# Changing a minibinder against single-stranded DNA-binding protein

The target is single-stranded DNA-binding protein from Alphaproteobacteria.

Target sequence: MLNKAQLIGFTGADSEIRTTLKGKKYAVLRVATSRYTKKDNERQDFTTWHQVEIWSPGTVKWLEGRVLAKGSKVYVEGEIRNERYTDKDGKEHYFTKIVVAGPGHELKSLDRPETNPEAEPEPGEEG

Starting binder sequence: SSRRERLARGMRRALARIREAKRDGDVKRMYFYKDILMNIHMKAGPKDPDADELYRQAKRVVYA

Predicted structure:
């Protein structure tokens, strides 16, 4: 079986670091991908927003020490998870997420450090 | 427009739920409604300062 999603897109807001009740940290990103069509003399843009959850501890630590600003270009490789939540009014809510949690998954900044090539941050890979 | 008004109402409802969950210490529900609010915000599109303000308020409640 294979469950793999790959995206290159731009973050829509700063990453958010969250803590579960049991104290485990994870991160949430919103990543926009776009396509466009041309229709007569007008371009129409279509943006798809993806929720990305990061549970890989090294990647979460990297995000904590290095806040991705809105509009950062990223590569994401993870798996698709569909989640359901029933709220306290009994209404069901459905979310599709891309989860970066373990081996074979990756979050990478594709932005280059501006004018400071002297040092790279530690690699964000953690296995 | 009535679409933007409907989206703003959805964001205000989600924000109220975020505040309620924070008062109750219900961290999972708080994050859940934060995600709902964010999804609605992204549907509102650019040049909607009321939606942008609601998004900033939600961030302050959750992360302040």
């Amino acid at each position: 079986m294979l469950n793999k999603a790959q995206l290159i897109g731009f973050t829509g807001a700063d990453s958010e670091i969250r803590t579960t009740l049991k104290g485990k940290k994870y991160a949430v990103l919103r990543v926009a991908t776009s396509r466009y069509t041309k229709k007569d003399n007008e371009r129409q843009d279509f943006t798809t927003w993806h929720q990305v959850e990061i549970w890989s501890p090294g990647t979460v630590k990297w995000l904590e020490g290095r806040v991705l600003a809105k509009g950062s270009k990223v590569y994401v490789e993870g798996e698709i998870r569909n989640e359901r939540y029933t709220d306290k009014d009994g209404k069901e809510h459905y979310f599709t997420k891309i989860v970066v949690a373990g081996p074979g998954h990756e979050l990478k900044s594709l932005d280059r450090p501006e004018t400071n090539p002297e040092a790279e941050p530690e690699p964000g890979e953690e296995g | 427009s009535s679409r933007r008004e409907r989206l703003a109402r959805g964001m205000r409802r989600a924000l109220a739920r975020i505040r309620e969950a924070k008062r109750d210490g219900d961290v999972k529900r708080m994050y859940f409604y934060k995600d709902i609010l964010m999804n609605i915000h992204m549907k509102a599109g650019p040049k909607d300062p009321d939606a942008d303000e609601l998004y900033r308020q939600a961030k302050r409640v959750v992360y302040a």

All structures and binding outcomes here are computed predictions, and none comes from an experiment.

## The polar contacts of helices 1 and 2

How does the starting binder respond to R13I+D35I?

It suffers a large predicted loss. Binder Arg13 only grazes target Asp89, whereas Asp35, on helix 2, forms a salt bridge with target Arg18 and a hydrogen bond with Gln51. Isoleucine can make neither, and the mutant cannot be placed reliably. Losing Asp35 is the likelier cause, though the changes are not separated.

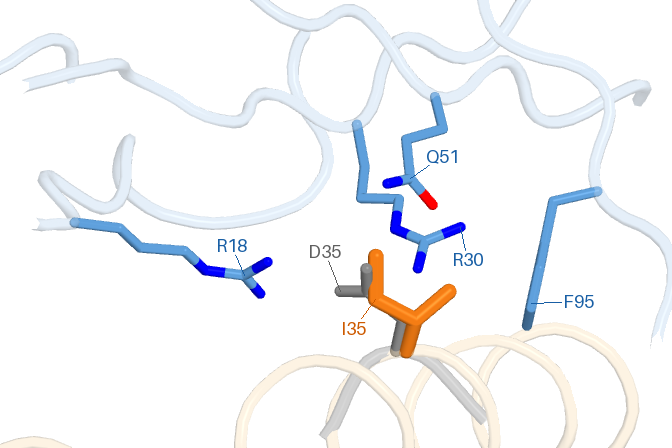
D35I overlaid on the earlier pose, with the old side chain gray, the new one orange, and target Arg18, Arg30, Gln51 and Phe95 blue. Only one of the repeated predictions is pictured each time, with dashes for its possible hydrogen bonds; the text goes by what most predictions agree on, which may be fewer bonds.

What does Y31V+K34N do on helix 2?

Computed binding goes down sharply. Binder Tyr31 rests against target Arg18 and hydrogen-bonds to the Thr19 backbone, while binder Lys34 pairs with target Glu16. The changes remove a ring, a hydroxyl and a charge, and no dependable complex emerges. Either change could be responsible.

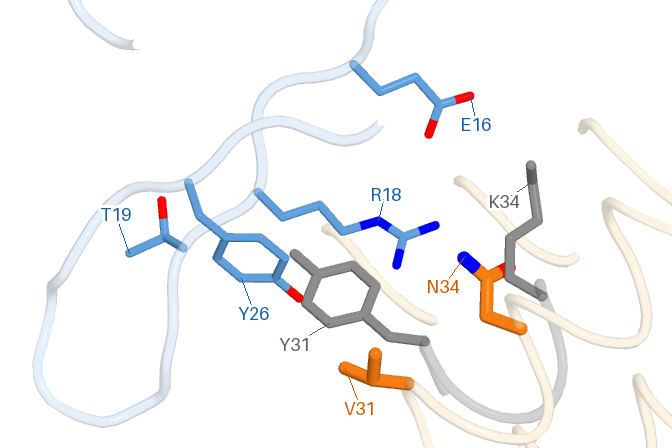
Y31V+K34N with target Glu16, Arg18, Thr19 and Tyr26.

What is the effect of R17Y on helix 1?

It is predicted to be neutral, so the starting design remains the running best. Binder Arg17 forms a salt bridge with target Asp89 but also lies near the positive Lys88. Tyrosine makes no lasting contact, so perhaps the lost attraction and lost repulsion cancel.

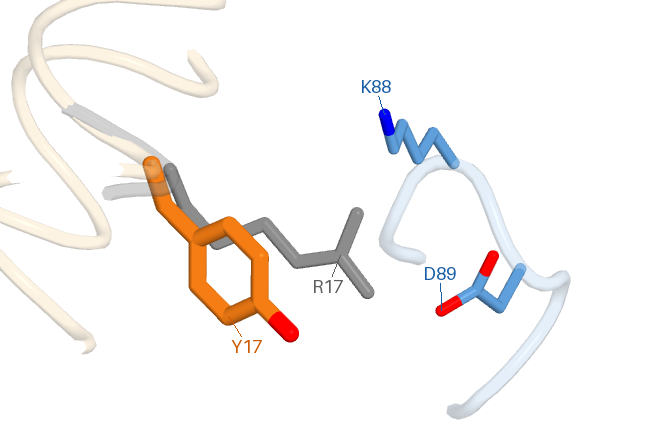
R17Y with target Lys88 and Asp89.

## Around target Arg30 and Trp49

How does M42F fare on helix 2?

It brings a predicted gain and becomes the running best. Binder Met42 lies against target Arg30 and Trp49; phenylalanine keeps both and also reaches Gly12. A flat ring plausibly suits the flat groups of arginine and tryptophan while covering more surface.

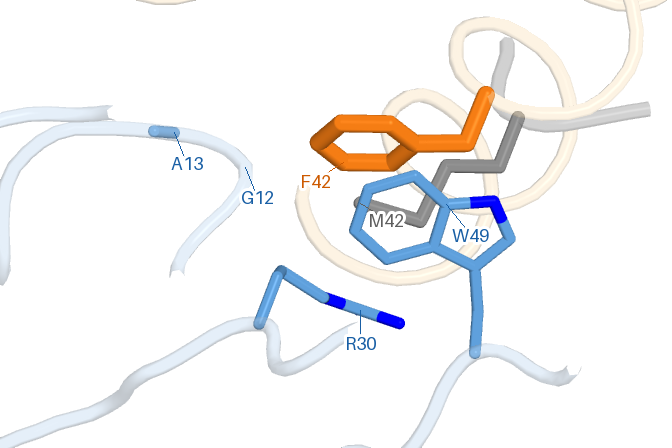
M42F with target Gly12, Ala13, Arg30 and Trp49.

And F42L at the same position?

This mutant underperforms in silico. Leucine still touches target Arg30 and Trp49 but misses Gly12, and binder Arg29 loses its contact with target Lys88. Being hydrophobic is apparently not enough to match phenylalanine.

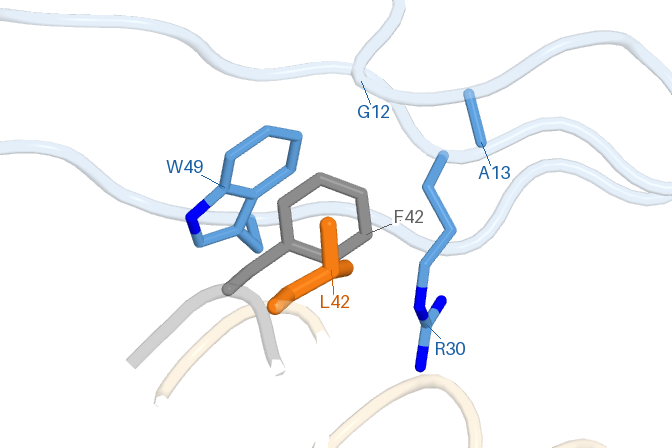
F42L with target Gly12, Ala13, Arg30 and Trp49.

## The contact face of helix 2 and its flanking helices

What follows from K34N+D35Y?

The mutant is far less likely to bind, by the model, and has no convincing docked arrangement. Binder Lys34 pairs with target Glu16, and in the running best Asp35 bridges target Arg18 and Arg30. Both binder charges disappear, and tyrosine may also crowd the site.

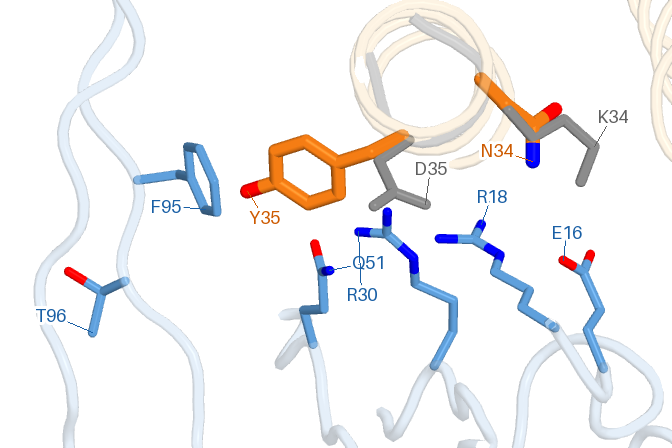
K34N+D35Y overlaid on the earlier pose, with target Glu16, Arg18, Arg30, Gln51, Phe95 and Thr96.

Where does F42Q+K59F leave the binder?

Computed binding falls steeply. Binder Lys59, on helix 3, has no stable target contact, while Phe42 covers target Gly12, Arg30 and Trp49. Trading that ring for a polar amide is the more obvious suspect, but the paired changes and an uncertain complex leave this unproven.

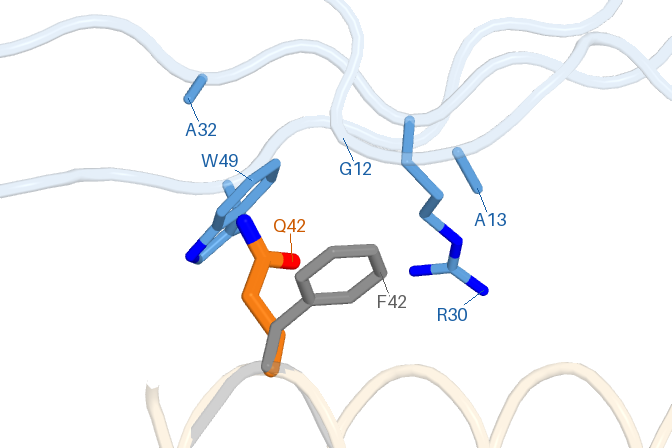
F42Q overlaid on the earlier pose, with target Gly12, Ala13, Arg30, Ala32 and Trp49.

What happens when Y31Q+Y63R replaces two tyrosines?

The pair is predicted to be strongly deleterious. Binder Tyr31 engages target Arg18 and Thr19, and Tyr63, on helix 3, touches and hydrogen-bonds to target Glu16. Without these rings the model finds no trustworthy placement, and the cost cannot be divided between them.

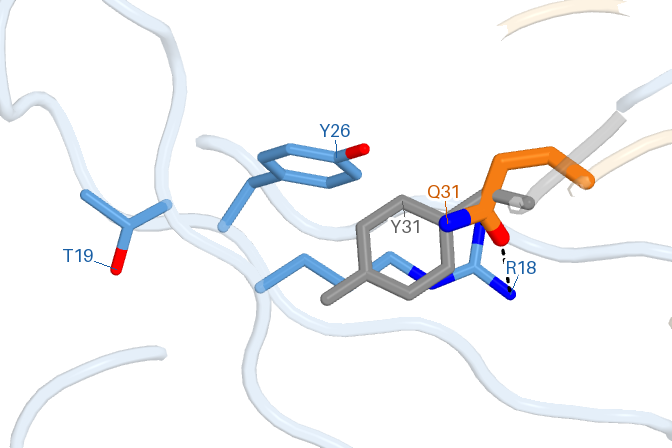
Y31Q with target Arg18, Thr19 and Tyr26.

How does D24N+M38Q compare with the running best?

Computed binding is about level, and neither change is kept. Binder position 24, on helix 1, makes no steady contact in either form. Gln38 leans on target Arg30 as Met38 does, suggesting that a polar side chain of similar length can serve. A salt bridge appears between binder Arg17 and target Asp87, without a net benefit.

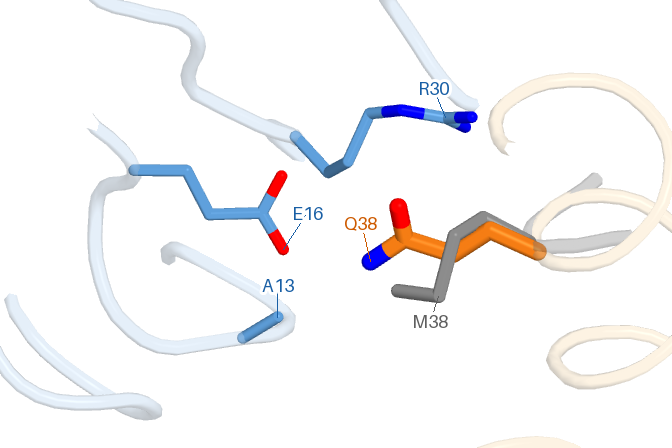
M38Q with target Ala13, Glu16 and Arg30.

## Near target Tyr85 and Phe95

What does N39W do on helix 2?

The result is a predicted loss. Binder Asn39 hydrogen-bonds to target Arg30, whereas tryptophan lies against target Phe95. Binder Tyr55 gains a hydrogen bond to target Glu16, but Phe42 slips off target Gly12. The bulky ring may shift how the helix sits.

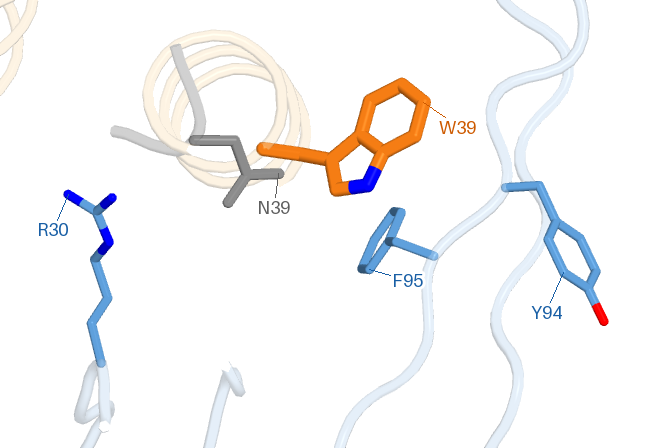
N39W with target Arg30, Tyr94 and Phe95.

How does R29G+Y33H perform, earlier on that helix?

It outperforms in silico, and both changes join M42F in the running best. Binder Tyr33 only brushes target Asp87, while histidine touches and hydrogen-bonds to target Tyr85. Glycine gives up the contact of Arg29 with target Lys88, and binder Asp35 gains one with target Phe95. The smaller polar ring may fit better, but neither change is tested alone.

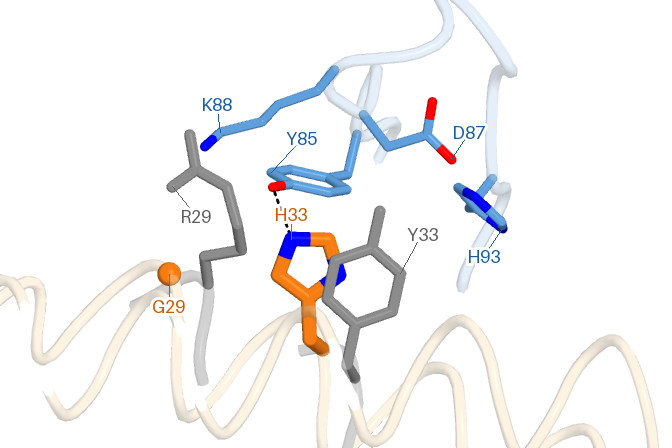
R29G+Y33H with target Tyr85, Asp87, Lys88 and His93.

What does N39W do in this new background?

Here the predicted loss is large. The hydrogen bond to target Arg30 goes again, and this time tryptophan finds no stable partner. Binder Asp35 and Ile36 both lose touch with target Phe95, which again suggests that bulk disturbs the neighbors.

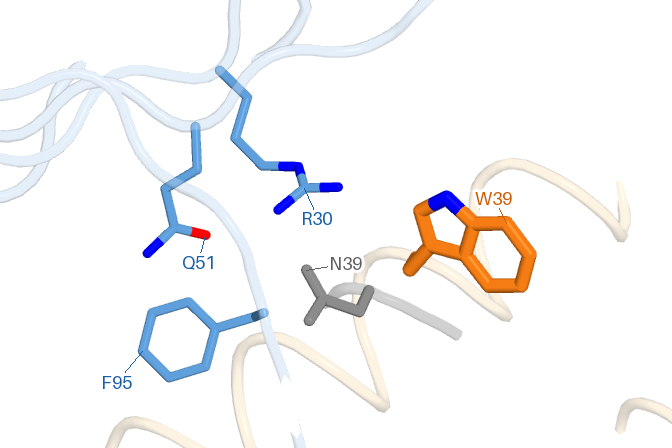
N39W with target Arg30, Gln51 and Phe95.

## Helix 2 across the target's strands

How does F42Y, which adds a hydroxyl, affect the binder?

Computed binding goes down. Tyrosine retains target Arg30 and Trp49 and even hydrogen-bonds to Arg30, but loses Gly12. Methionine and leucine also miss Gly12, so that contact may mark the closer fit of phenylalanine.

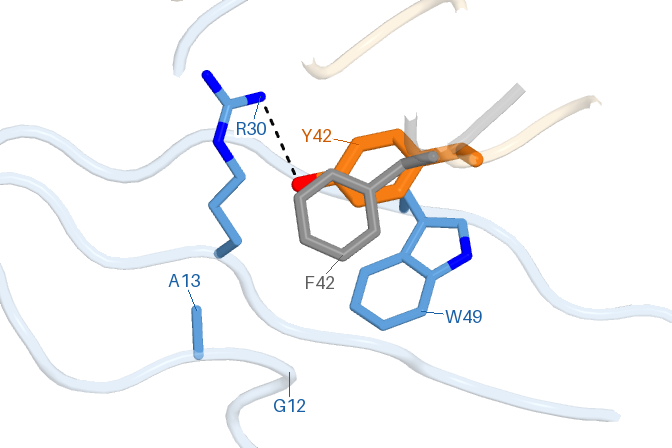
F42Y with target Gly12, Ala13, Arg30 and Trp49.

What about the combination M38E+F42Y?

By the model, this mutant is much less likely to bind. Binder Glu38 turns methionine's contact with target Arg30 into a salt bridge, but sits near the negative target Glu16. Tyr42 again misses target Gly12, and binder Tyr63 lets go of target Arg18. Since F42Y alone costs less, glutamate seems to add harm, possibly through repulsion.

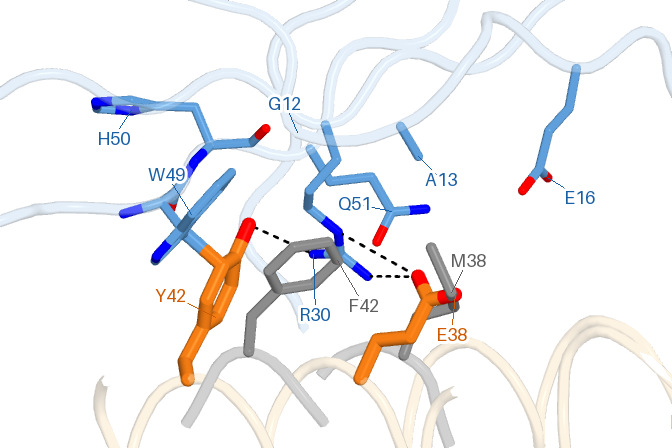
M38E+F42Y with target Gly12, Ala13, Glu16, Arg30, Trp49, His50 and Gln51.

What comes of D35Q?

It is predicted to be severely deleterious. Binder Asp35 pairs with target Arg18, hydrogen-bonds to Gln51 and touches Phe95; with glutamine, no reliable complex is found. Polarity alone seems insufficient. A short, negative side chain appears necessary, consistent with the mutants carrying isoleucine or tyrosine here.

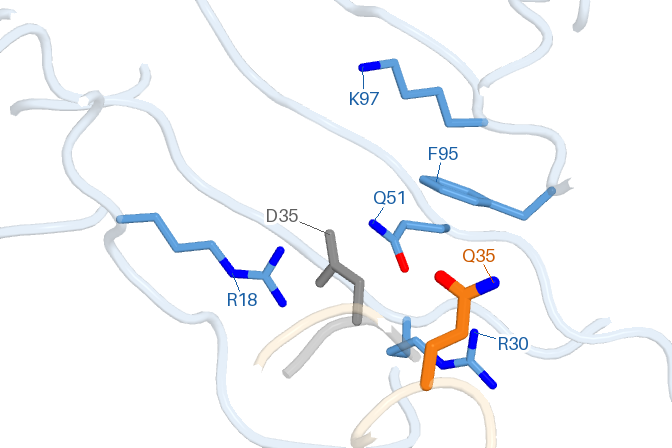
D35Q with target Arg18, Arg30, Gln51, Phe95 and Lys97.

How does the binder take N39S?

Predicted binding holds steady, and Asn39 stays. Serine trades the hydrogen bond to target Arg30 for contact with Phe95, while binder Asp35 settles against target Gln51 and gains a salt bridge to Lys97. That hydrogen bond thus looks dispensable, pointing to size as tryptophan's problem.

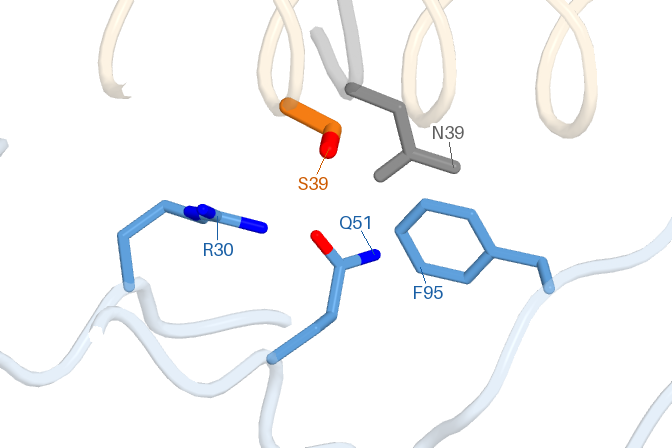
N39S with target Arg30, Gln51 and Phe95.

What does Y31Q do by itself?

It underperforms heavily in silico. The ring of binder Tyr31 lies on target Arg18, and the residue hydrogen-bonds to the Thr19 backbone. With glutamine the binder has no credible position on the target, even though Tyr63 remains. A flexible amide probably cannot reproduce the ring's surface and reach.

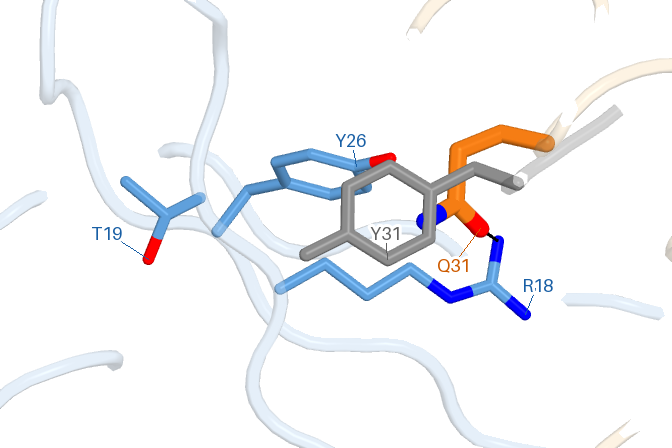
Y31Q with target Arg18, Thr19 and Tyr26.

What does F32A do at the neighboring position?

It is predicted to be beneficial and enters the running best. By this stage binder Phe32 touches only target Tyr85, a contact that alanine preserves, and binder Asp35 now also nestles against target Gln51. Removing bulk may let the helix sit closer, though the contacts do not fully explain the gain.

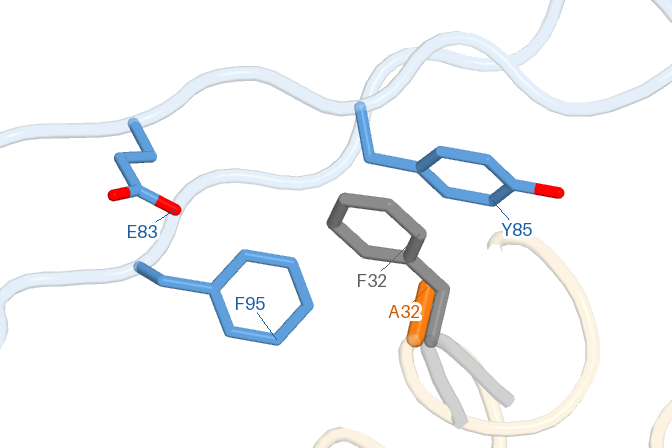
F32A with target Glu83, Tyr85 and Phe95.

## The whole interface

The overall best design carries R29G+F32A+Y33H+M42F. Its interface is confidently modelled, and its computed binding is far better than that of the start.

Final binder sequence: SSRRERLARGMRRALARIREAKRDGDVKGMYAHKDILMNIHFKAGPKDPDADELYRQAKRVVYA

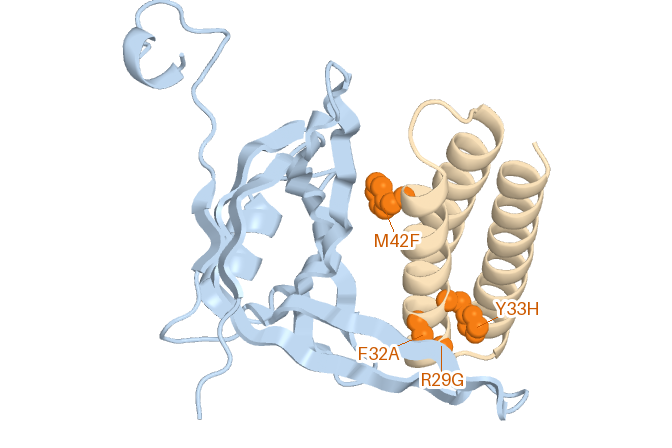
The final complex, with the target pale blue, the binder pale orange and side chains that differ from the start as orange spheres.

The predictions favor a binder whose helix 2 carries the interface through Tyr31, Asp35 and Phe42. Tyr31 offers a ring to target Arg18 and a hydrogen bond to Thr19. Asp35 places a short acid among target Arg18, Arg30 and Gln51. Phe42 lays a nonpolar ring over target Gly12, Arg30 and Trp49.

Beside target Tyr85, they favor a small alanine at binder position 32 and histidine at 33, the latter tested only alongside Gly29. Binder Lys34 and Tyr63, both facing target Glu16, seem worth keeping, although neither is changed alone. Binder positions 17, 38 and 39 allow some variation.

The predictions argue against replacing Tyr31 or Asp35, putting tryptophan at 39, using leucine or tyrosine at 42 and, probably, placing an acid at 38. On this surface, an added hydrogen bond or salt bridge may not repay the neighboring contacts it displaces.